Reshaping a minibinder against a LysM domain-containing protein

The target is a LysM domain-containing protein from Dysgonomonadaceae, and the sequence used here may represent just one of its domains. The binding site combines exposed loops with neighboring helices, offering a mixture of backbone groups, charged side chains and leucines.

Target sequence: MEPVTPPVPHQEIKTVVLSEGKTLRLLALDLWGNREFWVYIYLANKDKIPNPNRVPSGTTLVLPEKSAYPINAADPHSVAKAKSLGDEVLRAF

The starting design was a helical minibinder of 93 residues: SDILSKLRTGIYKALIDALEGKEDPHEALNQFANQGGDEVIEELFQEAEKELKKKVGDDPKKRKKYKKKFDKVRDEVMKEVVKEFKKKKKKKQ

Here is the predicted structure of the unmutated complex.
Amino acid sequence: MEPVTPPVPHQEIKTVVLSEGKTLRLLALDLWGNREFWVYIYLANKDKIPNPNRVPSGTTLVLPEKSAYPINAADPHSVAKAKSLGDEVLRAF
Amino acid sequence: SDILSKLRTGIYKALIDALEGKEDPHEALNQFANQGGDEVIEELFQEAEKELKKKVGDDPKKRKKYKKKFDKVRDEVMKEVVKEFKKKKKKKQ
Repeated sequence: MEPVTPPVPHQEIKTVVLSEGKTLRLLALDLWGNREFWVYIYLANKDKIPNPNRVPSGTTLVLPEKSAYPINAADPHSVAKAKSLGDEVLRAF
Repeated sequence: SDILSKLRTGIYKALIDALEGKEDPHEALNQFANQGGDEVIEELFQEAEKELKKKVGDDPKKRKKYKKKFDKVRDEVMKEVVKEFKKKKKKKQ
């Protein structure tokens, strides 16, 4: 089964529940191959994550479309962009 | 094995230090990861891989098998530490 998108053409929603002992970085590693992509999970869920350092287990997280951000674990520029953005986000907390 | 035991001990120690005094261990894990904790764990993985190379060389099948075991050790230790923190908190109440 390869359900990538919902049938609604203007909204594509994939979700995951953050399990006990998992972090946004580990979730990004499992899903997209590099922990630095955690920031895109945060940005897509800002309404549920007031502080990226304090994300409870059991939180249902909306995963952005991979095409919405430059997510390519094999591309060092993609990883560097994600790291830079994540560092910028964390400076506010 | 001795490699896995050393890895487990190193991760356990880093997490216990990071979670000391925190109110919510799962939220504290996110903070730990975002504040340099992932780099600490990655260094422990690199040390374990260096020891593995000395014992079994660069055999791709063995390396892949141990990478899965390293990930499992990390996940198990993270869950164990959260469980221990919650148990300790119940005693103080």

None of these binders was made or tested in a laboratory, so every structure and outcome is a prediction. The binder's second helix lay along the target loops at residues 19 to 23 and 52 to 57. Its third helix faced the target's Arg25 and Arg35, and its fourth reached the target's Leu26 and Glu20. Each variant carried one swap and was compared with the working design, meaning the best design up to that point.

1. The first variant changed the binder's Ala33 to Leu, in the second helix. The alanine rested against the target's Thr23, and its backbone formed a hydrogen bond with the target's Arg25. With this swap made, recognition of the target was predicted to deteriorate. The variant could not be placed reliably on the target, so its contacts are unknown. Alanine has only a methyl group for a side chain, and a plausible inference is that leucine needed more room than this spot offered. Ala33 was kept.

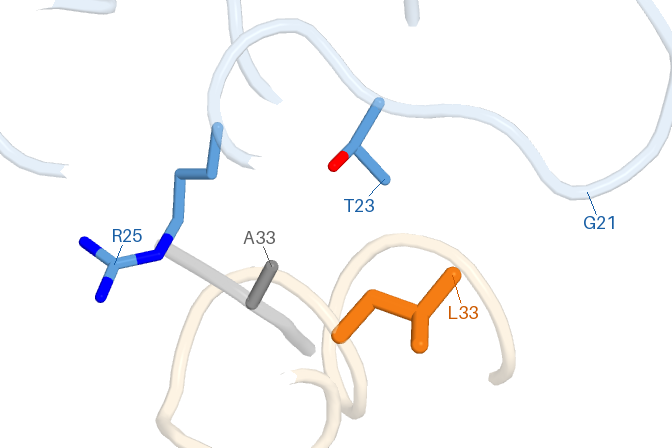
Ala33 to Leu near the target's Gly21, Thr23 and Arg25, with the old side chain in gray, the new one in orange and target residues in blue. Here and below, any dashes link polar atoms that lie close in one sampled model; the discussion ignores those that don't recur across predictions.

2. One turn earlier in that helix, Asn30 was changed to Gln. The asparagine touched the target's Thr23, Asn53 and Val55 and hydrogen-bonded to the backbone of Val55. The model suggested that the swap left affinity higher than before. Glutamine kept the same neighbors, but its hydrogen bonds went to the backbone of the target's Lys22 and Leu24. It carries the same amide on a chain one carbon longer, and that reach probably gave it better access to the target's backbone. Gln30 entered the working design.

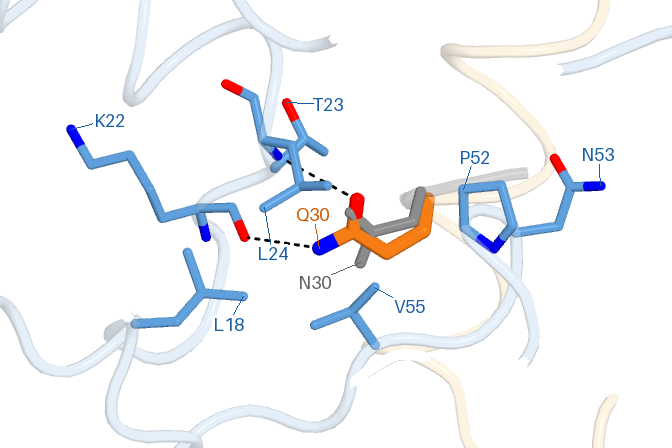
Asn30 to Gln among the target's Lys22, Thr23, Leu24, Asn53 and Val55.

3. In the third helix, Asp38 was changed to Glu. The aspartate lay against the target's Arg25 and Arg35 and formed salt bridges with both. The binder bearing glutamate was predicted to underperform the working design by a wide margin. It still touched both arginines, but the salt bridge to Arg25 was gone, and the binder's Glu27 lost contact with the target's Pro56. Since the charge was unchanged, the likely problem was geometry, with the longer chain holding its carboxylate in a less useful place. Asp38 stayed.

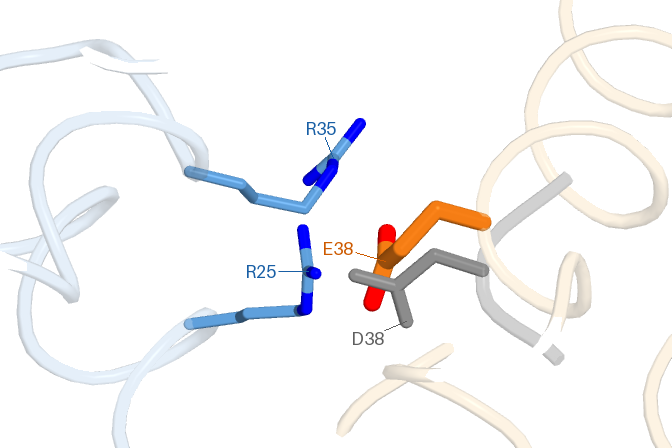
Asp38 to Glu beside the target's Arg25 and Arg35.

4. Back in the second helix, Asn34 was changed to Gln. The asparagine hydrogen-bonded to the target's Arg25, Asn53 and the backbone of Pro52, and also touched its Leu90. In the modelled complex, the variant bound less favorably than the working design. Glutamine retained the contacts with Arg25 and Leu90 but lost those with Pro52 and Asn53. The binder's His26 also let go of the target's Gly21. The shorter amide apparently fitted this network already, so the lengthening that helped at position 30 did not transfer. The swap was dropped.

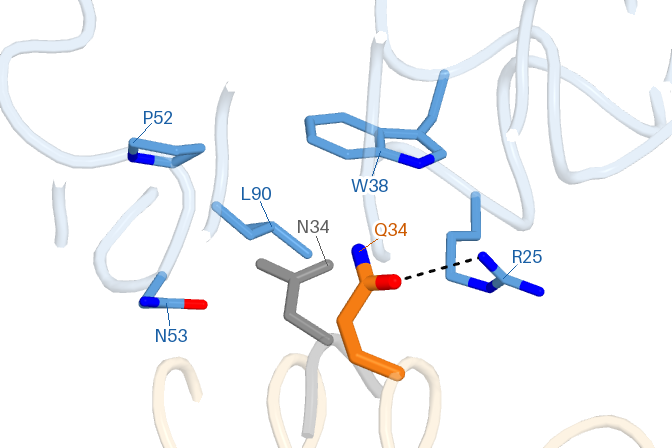
Asn34 to Gln with the target's Arg25, Pro52, Asn53 and Leu90.

5. The next swap was Ala33 to Asn. In the working design, this alanine only grazed the target's Thr23 and Arg25. The resulting binder was predicted to be much looser, and no dependable arrangement of the complex emerged. With both a greasy and a polar replacement faring worse, size seemed the likeliest common cause, although there were no new contacts to confirm it. Alanine remained.

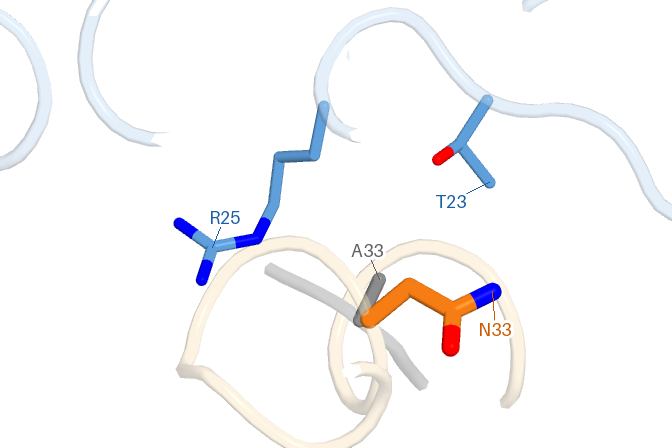
Ala33 to Asn next to the target's Thr23 and Arg25.

6. His26, also in the second helix, was changed to Tyr. The histidine nestled against the target's Glu20, Gly21, Lys22, Pro56 and Ser57, with hydrogen bonds to the backbone of Gly21, Lys22, Val55 and Ser57. Versus the working design, the variant was predicted to bind worse. Tyrosine touched Pro56 and Ser57 and hydrogen-bonded to Glu20 and Ser57, but the backbone bonds disappeared. New contacts elsewhere, including a salt bridge from the binder's Asp24 to the target's Arg54, did not compensate. Histidine's compact ring, whose nitrogens can donate or accept hydrogen bonds, probably suited the space between the loops better. His26 was retained.

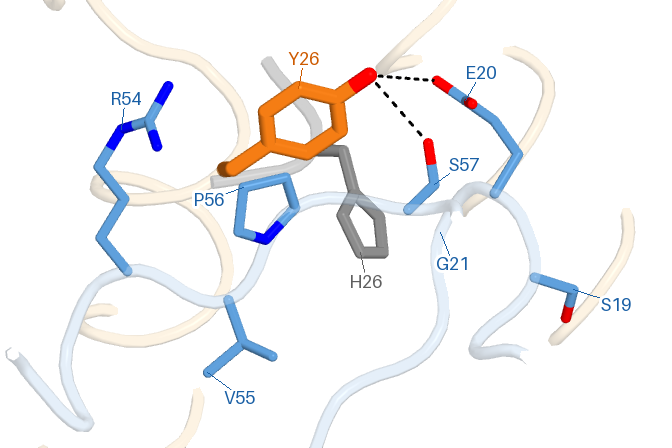
His26 to Tyr with the target's Glu20, Gly21, Val55, Pro56 and Ser57.

7. In the fourth helix, Met78 was changed to Val. The methionine made a hydrophobic contact with the target's Leu26. Once valine took its place, recognition of the target was expected to deteriorate sharply. The position of the binder became too uncertain to read contacts from. Valine is shorter and branches close to the backbone, so it may have fallen short of Leu26, suited the helix less well, or both. Met78 stayed.

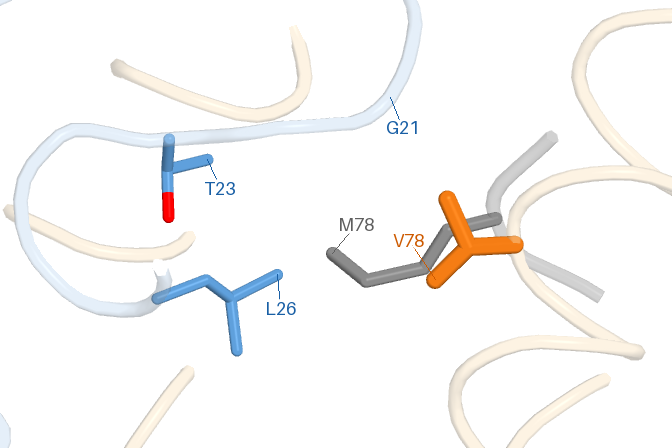
Met78 to Val near the target's Gly21, Thr23 and Leu26.

8. This variant changed the binder's Gln30 to Val. The glutamine hydrogen-bonded to the backbone of the target's Lys22 and Leu24 while touching Thr23, Asn53 and Val55. The model suggested that valine left affinity far lower than before, and it gave no trustworthy picture of the complex. Asparagine and glutamine had each bonded to the target's backbone from here, which a valine side chain cannot do. Losing that ability was the likely cost, and Gln30 was kept.

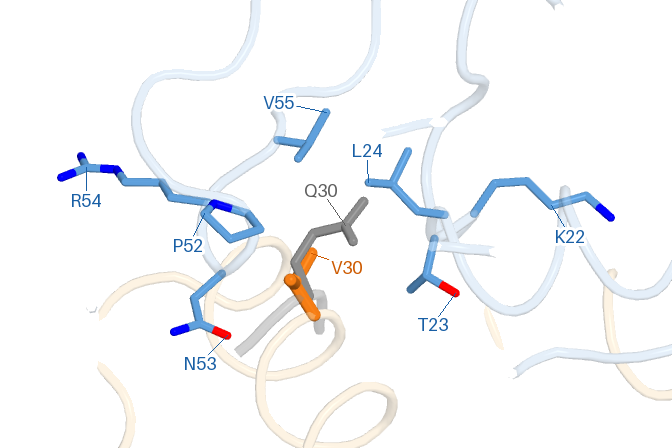
Gln30 to Val among the target's Lys22, Thr23, Leu24, Asn53 and Val55.

9. Farther along the fourth helix, Val82 was changed to Trp. The valine sat against the target's Glu20. The binder bearing tryptophan was predicted to perform far below the working design, and how it would sit on the target was unresolved. A large ring system can bury more surface, but only where there is space for it, and here it may have crowded the target's loop. Val82 remained.

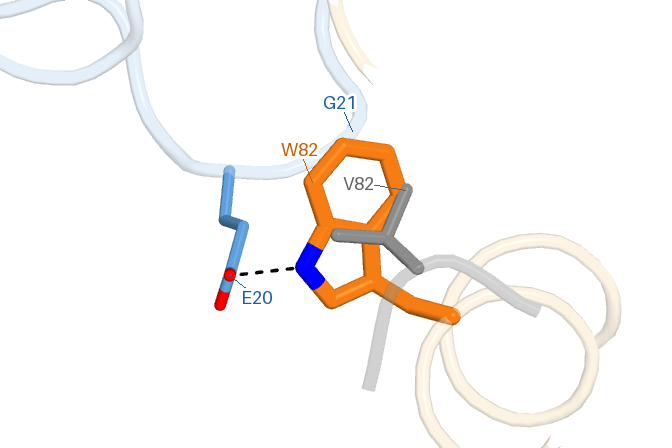
Val82 to Trp beside the target's Glu20 and Gly21.

10. In the same helix, Arg74 was changed to Leu. The arginine touched the target's Leu26 and held its positive charge near the target's Arg35. In the modelled complex, the variant bound far more favorably than the working design. Leucine lay against both Leu26 and Arg35. Elsewhere, the binder's Asp71 met the target's Leu29, and Gln30 traded its backbone bond with the target's Leu24 for one with Val55. Removing a like charge beside a hydrophobic contact may have helped in this setting, but with several contacts shifting at once, the cause was uncertain. Leu74 was carried forward.

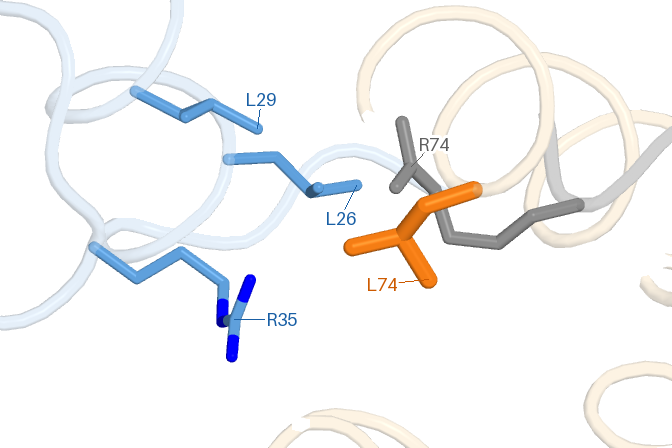
Arg74 to Leu with the target's Leu26, Leu29 and Arg35.

11. The next swap was Glu27 to Ile, in the second helix. The glutamate lay along the target's Arg54 and formed a salt bridge with it. The resulting binder was predicted to be tighter than the working design. Isoleucine still touched Arg54, but without the salt bridge, and no new contact appeared to explain the gain. Exposed salt bridges often contribute little because water competes for both charges, so a nonpolar contact with the arginine may have been worth more. Ile27 joined the working design.

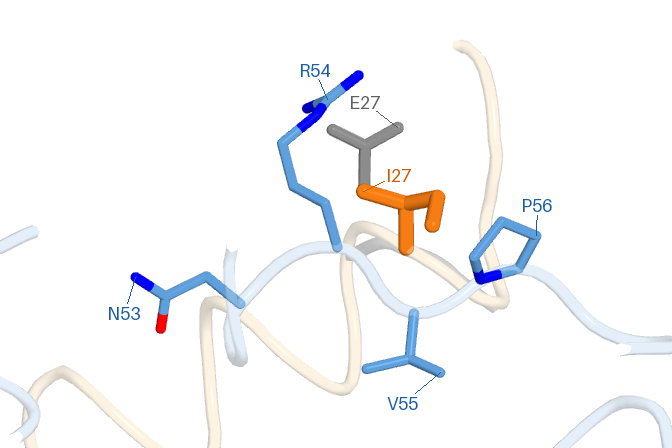
Glu27 to Ile near the target's Asn53, Arg54, Val55 and Pro56.

12. In the third helix, Glu42 was changed to Phe. The glutamate formed a salt bridge with the target's Arg35. Versus the working design, the variant was predicted to bind much worse. Phenylalanine hardly reached Arg35, and contacts from the binder's Gln30 to the target's Asn53 and from its Asp71 to the target's Leu29 were lost. Unlike the swap at position 27, this one gave up a charge pair without keeping a close contact, which probably explains the loss. Glu42 stayed.

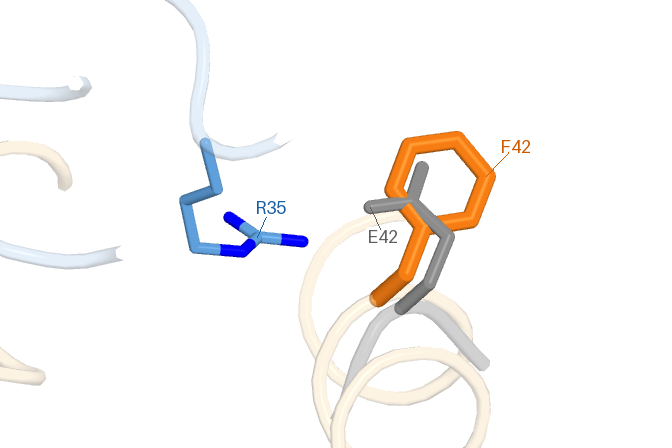
Glu42 to Phe beside the target's Arg35.

13. This variant returned Leu74 to Arg, now with Ile27 present. The leucine was touching the target's Leu26. With the reversal made, recognition of the target was predicted to continue essentially unaltered. Arginine leaned on the target's Leu29 and again sat near its Arg35. The binder's Ile27 gained contact with the target's Pro56, while Asp38 lost its salt bridge to the target's Arg25. Such shifts may have offset one another, but they did not clearly explain why the large effect seen earlier failed to reverse. The benefit of leucine therefore seemed dependent on context, or less certain than it first looked. Leu74 was kept.

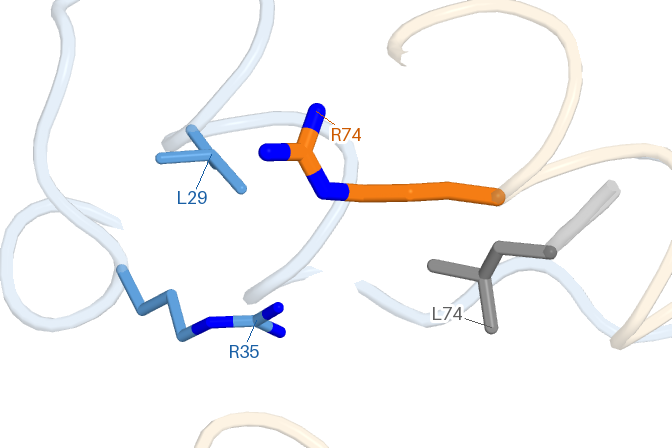
Leu74 to Arg near the target's Leu29 and Arg35, with the old binder laid onto the new pose.

14. In the third helix, Ile41 was changed to Tyr. The isoleucine only brushed the target's Arg35. The model suggested that this swap left affinity lower than before. Tyrosine made no firmer contact with Arg35, and the binder's Gln30 lost touch with the target's Asn53. These small changes offered little explanation, though the larger ring may have disturbed the binder's own packing. Ile41 was retained.

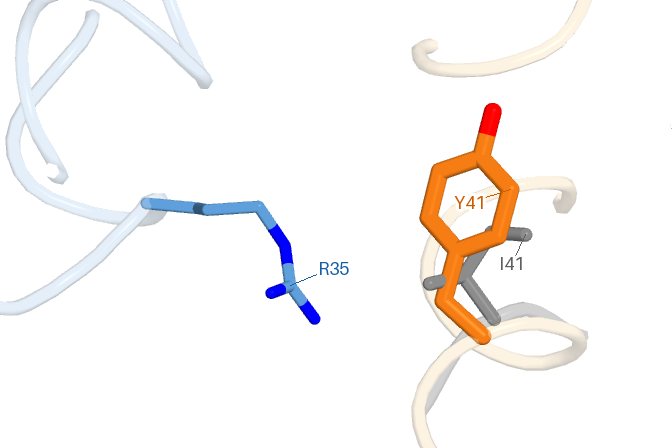
Ile41 to Tyr near the target's Arg35.

15. In the first helix, Ala14 was changed to Leu. The alanine had no lasting contact with the target. The binder bearing leucine was predicted to perform like the working design. Leucine also stayed clear of the target, which probably accounts for the lack of effect. Contacts appeared elsewhere, such as one between the binder's Gln31 and the target's Asn53, but brought no evident benefit. The swap was not adopted.

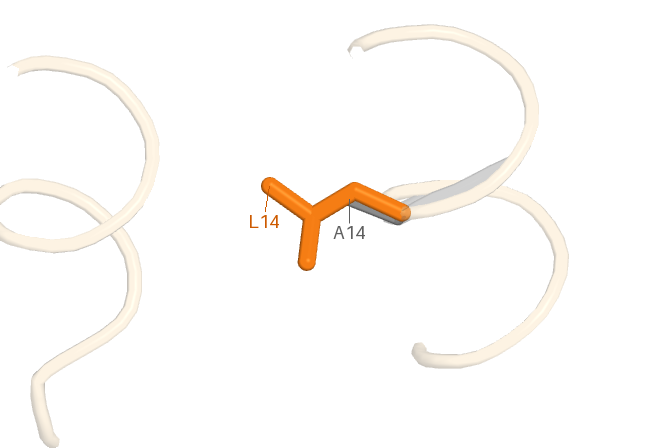
Ala14 to Leu, with no target residue close enough to be drawn.

16. This variant changed the binder's Asp38 to Thr. The aspartate formed salt bridges with the target's Arg25 and Arg35, although it also lay near the like-charged Glu36. In the modelled complex, the variant bound far less favorably than the working design. Threonine made only glancing contact with Arg25 and Glu36, and the salt bridges vanished. Any relief from repulsion was apparently outweighed. Together with the glutamate result, this suggested that the position needed both a negative charge and a short reach. Asp38 stayed.

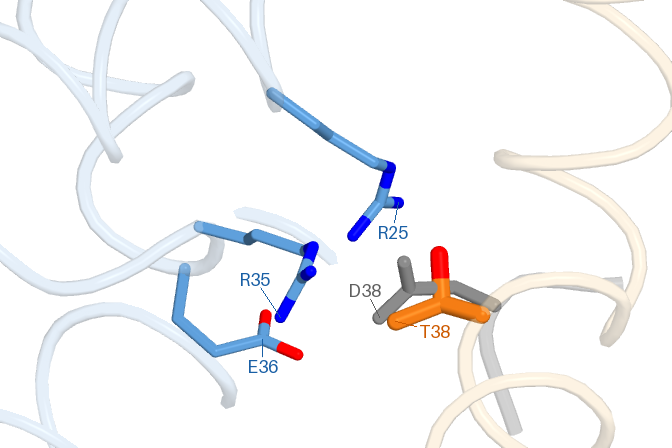
Asp38 to Thr with the target's Arg25, Arg35 and Glu36.

The best design overall carried Glu27 to Ile, Asn30 to Gln and Arg74 to Leu. It was predicted to bind far better than the starting design, and its interface was modelled with confidence.

Final sequence: SDILSKLRTGIYKALIDALEGKEDPHIALQQFANQGGDEVIEELFQEAEKELKKKVGDDPKKRKKYKKKFDKVLDEVMKEVVKEFKKKKKKKQ

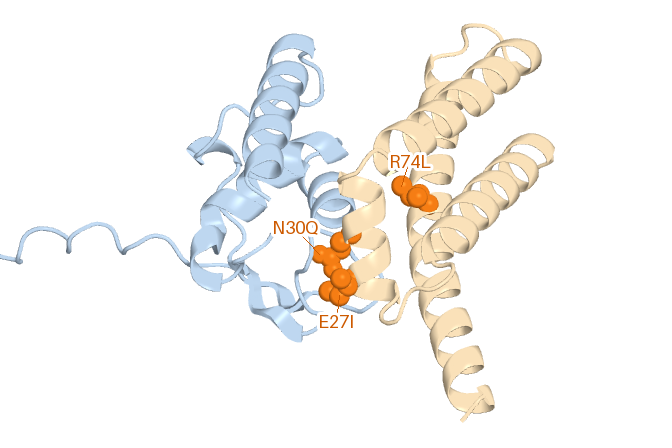
The whole final complex, with the target in pale blue, the binder in pale orange and the side chains that differ from the start as orange spheres.

For this target, the predictions favor a second helix that offers well-sized polar side chains to the loops. That means histidine at binder position 26, glutamine at 30 and asparagine at 34, all hydrogen-bonding to the target's backbone, with a small alanine at 33. On the third helix they favor acidic residues, with aspartate at 38 facing the target's Arg25 and Arg35, and glutamate at 42 facing Arg35.

Nonpolar side chains are favored at binder position 27, where isoleucine meets the target's Arg54, and at 78, where methionine reaches the target's Leu26. Leucine at 74 also suits that patch, though the evidence for preferring it to arginine was mixed. The predictions argue against added bulk at binder positions 26, 33, 41 and 82, against valine at 30 or 78, and against removing the charge at 38 or 42. They also discourage lengthening the side chain at 34 or 38, even when its chemistry is preserved.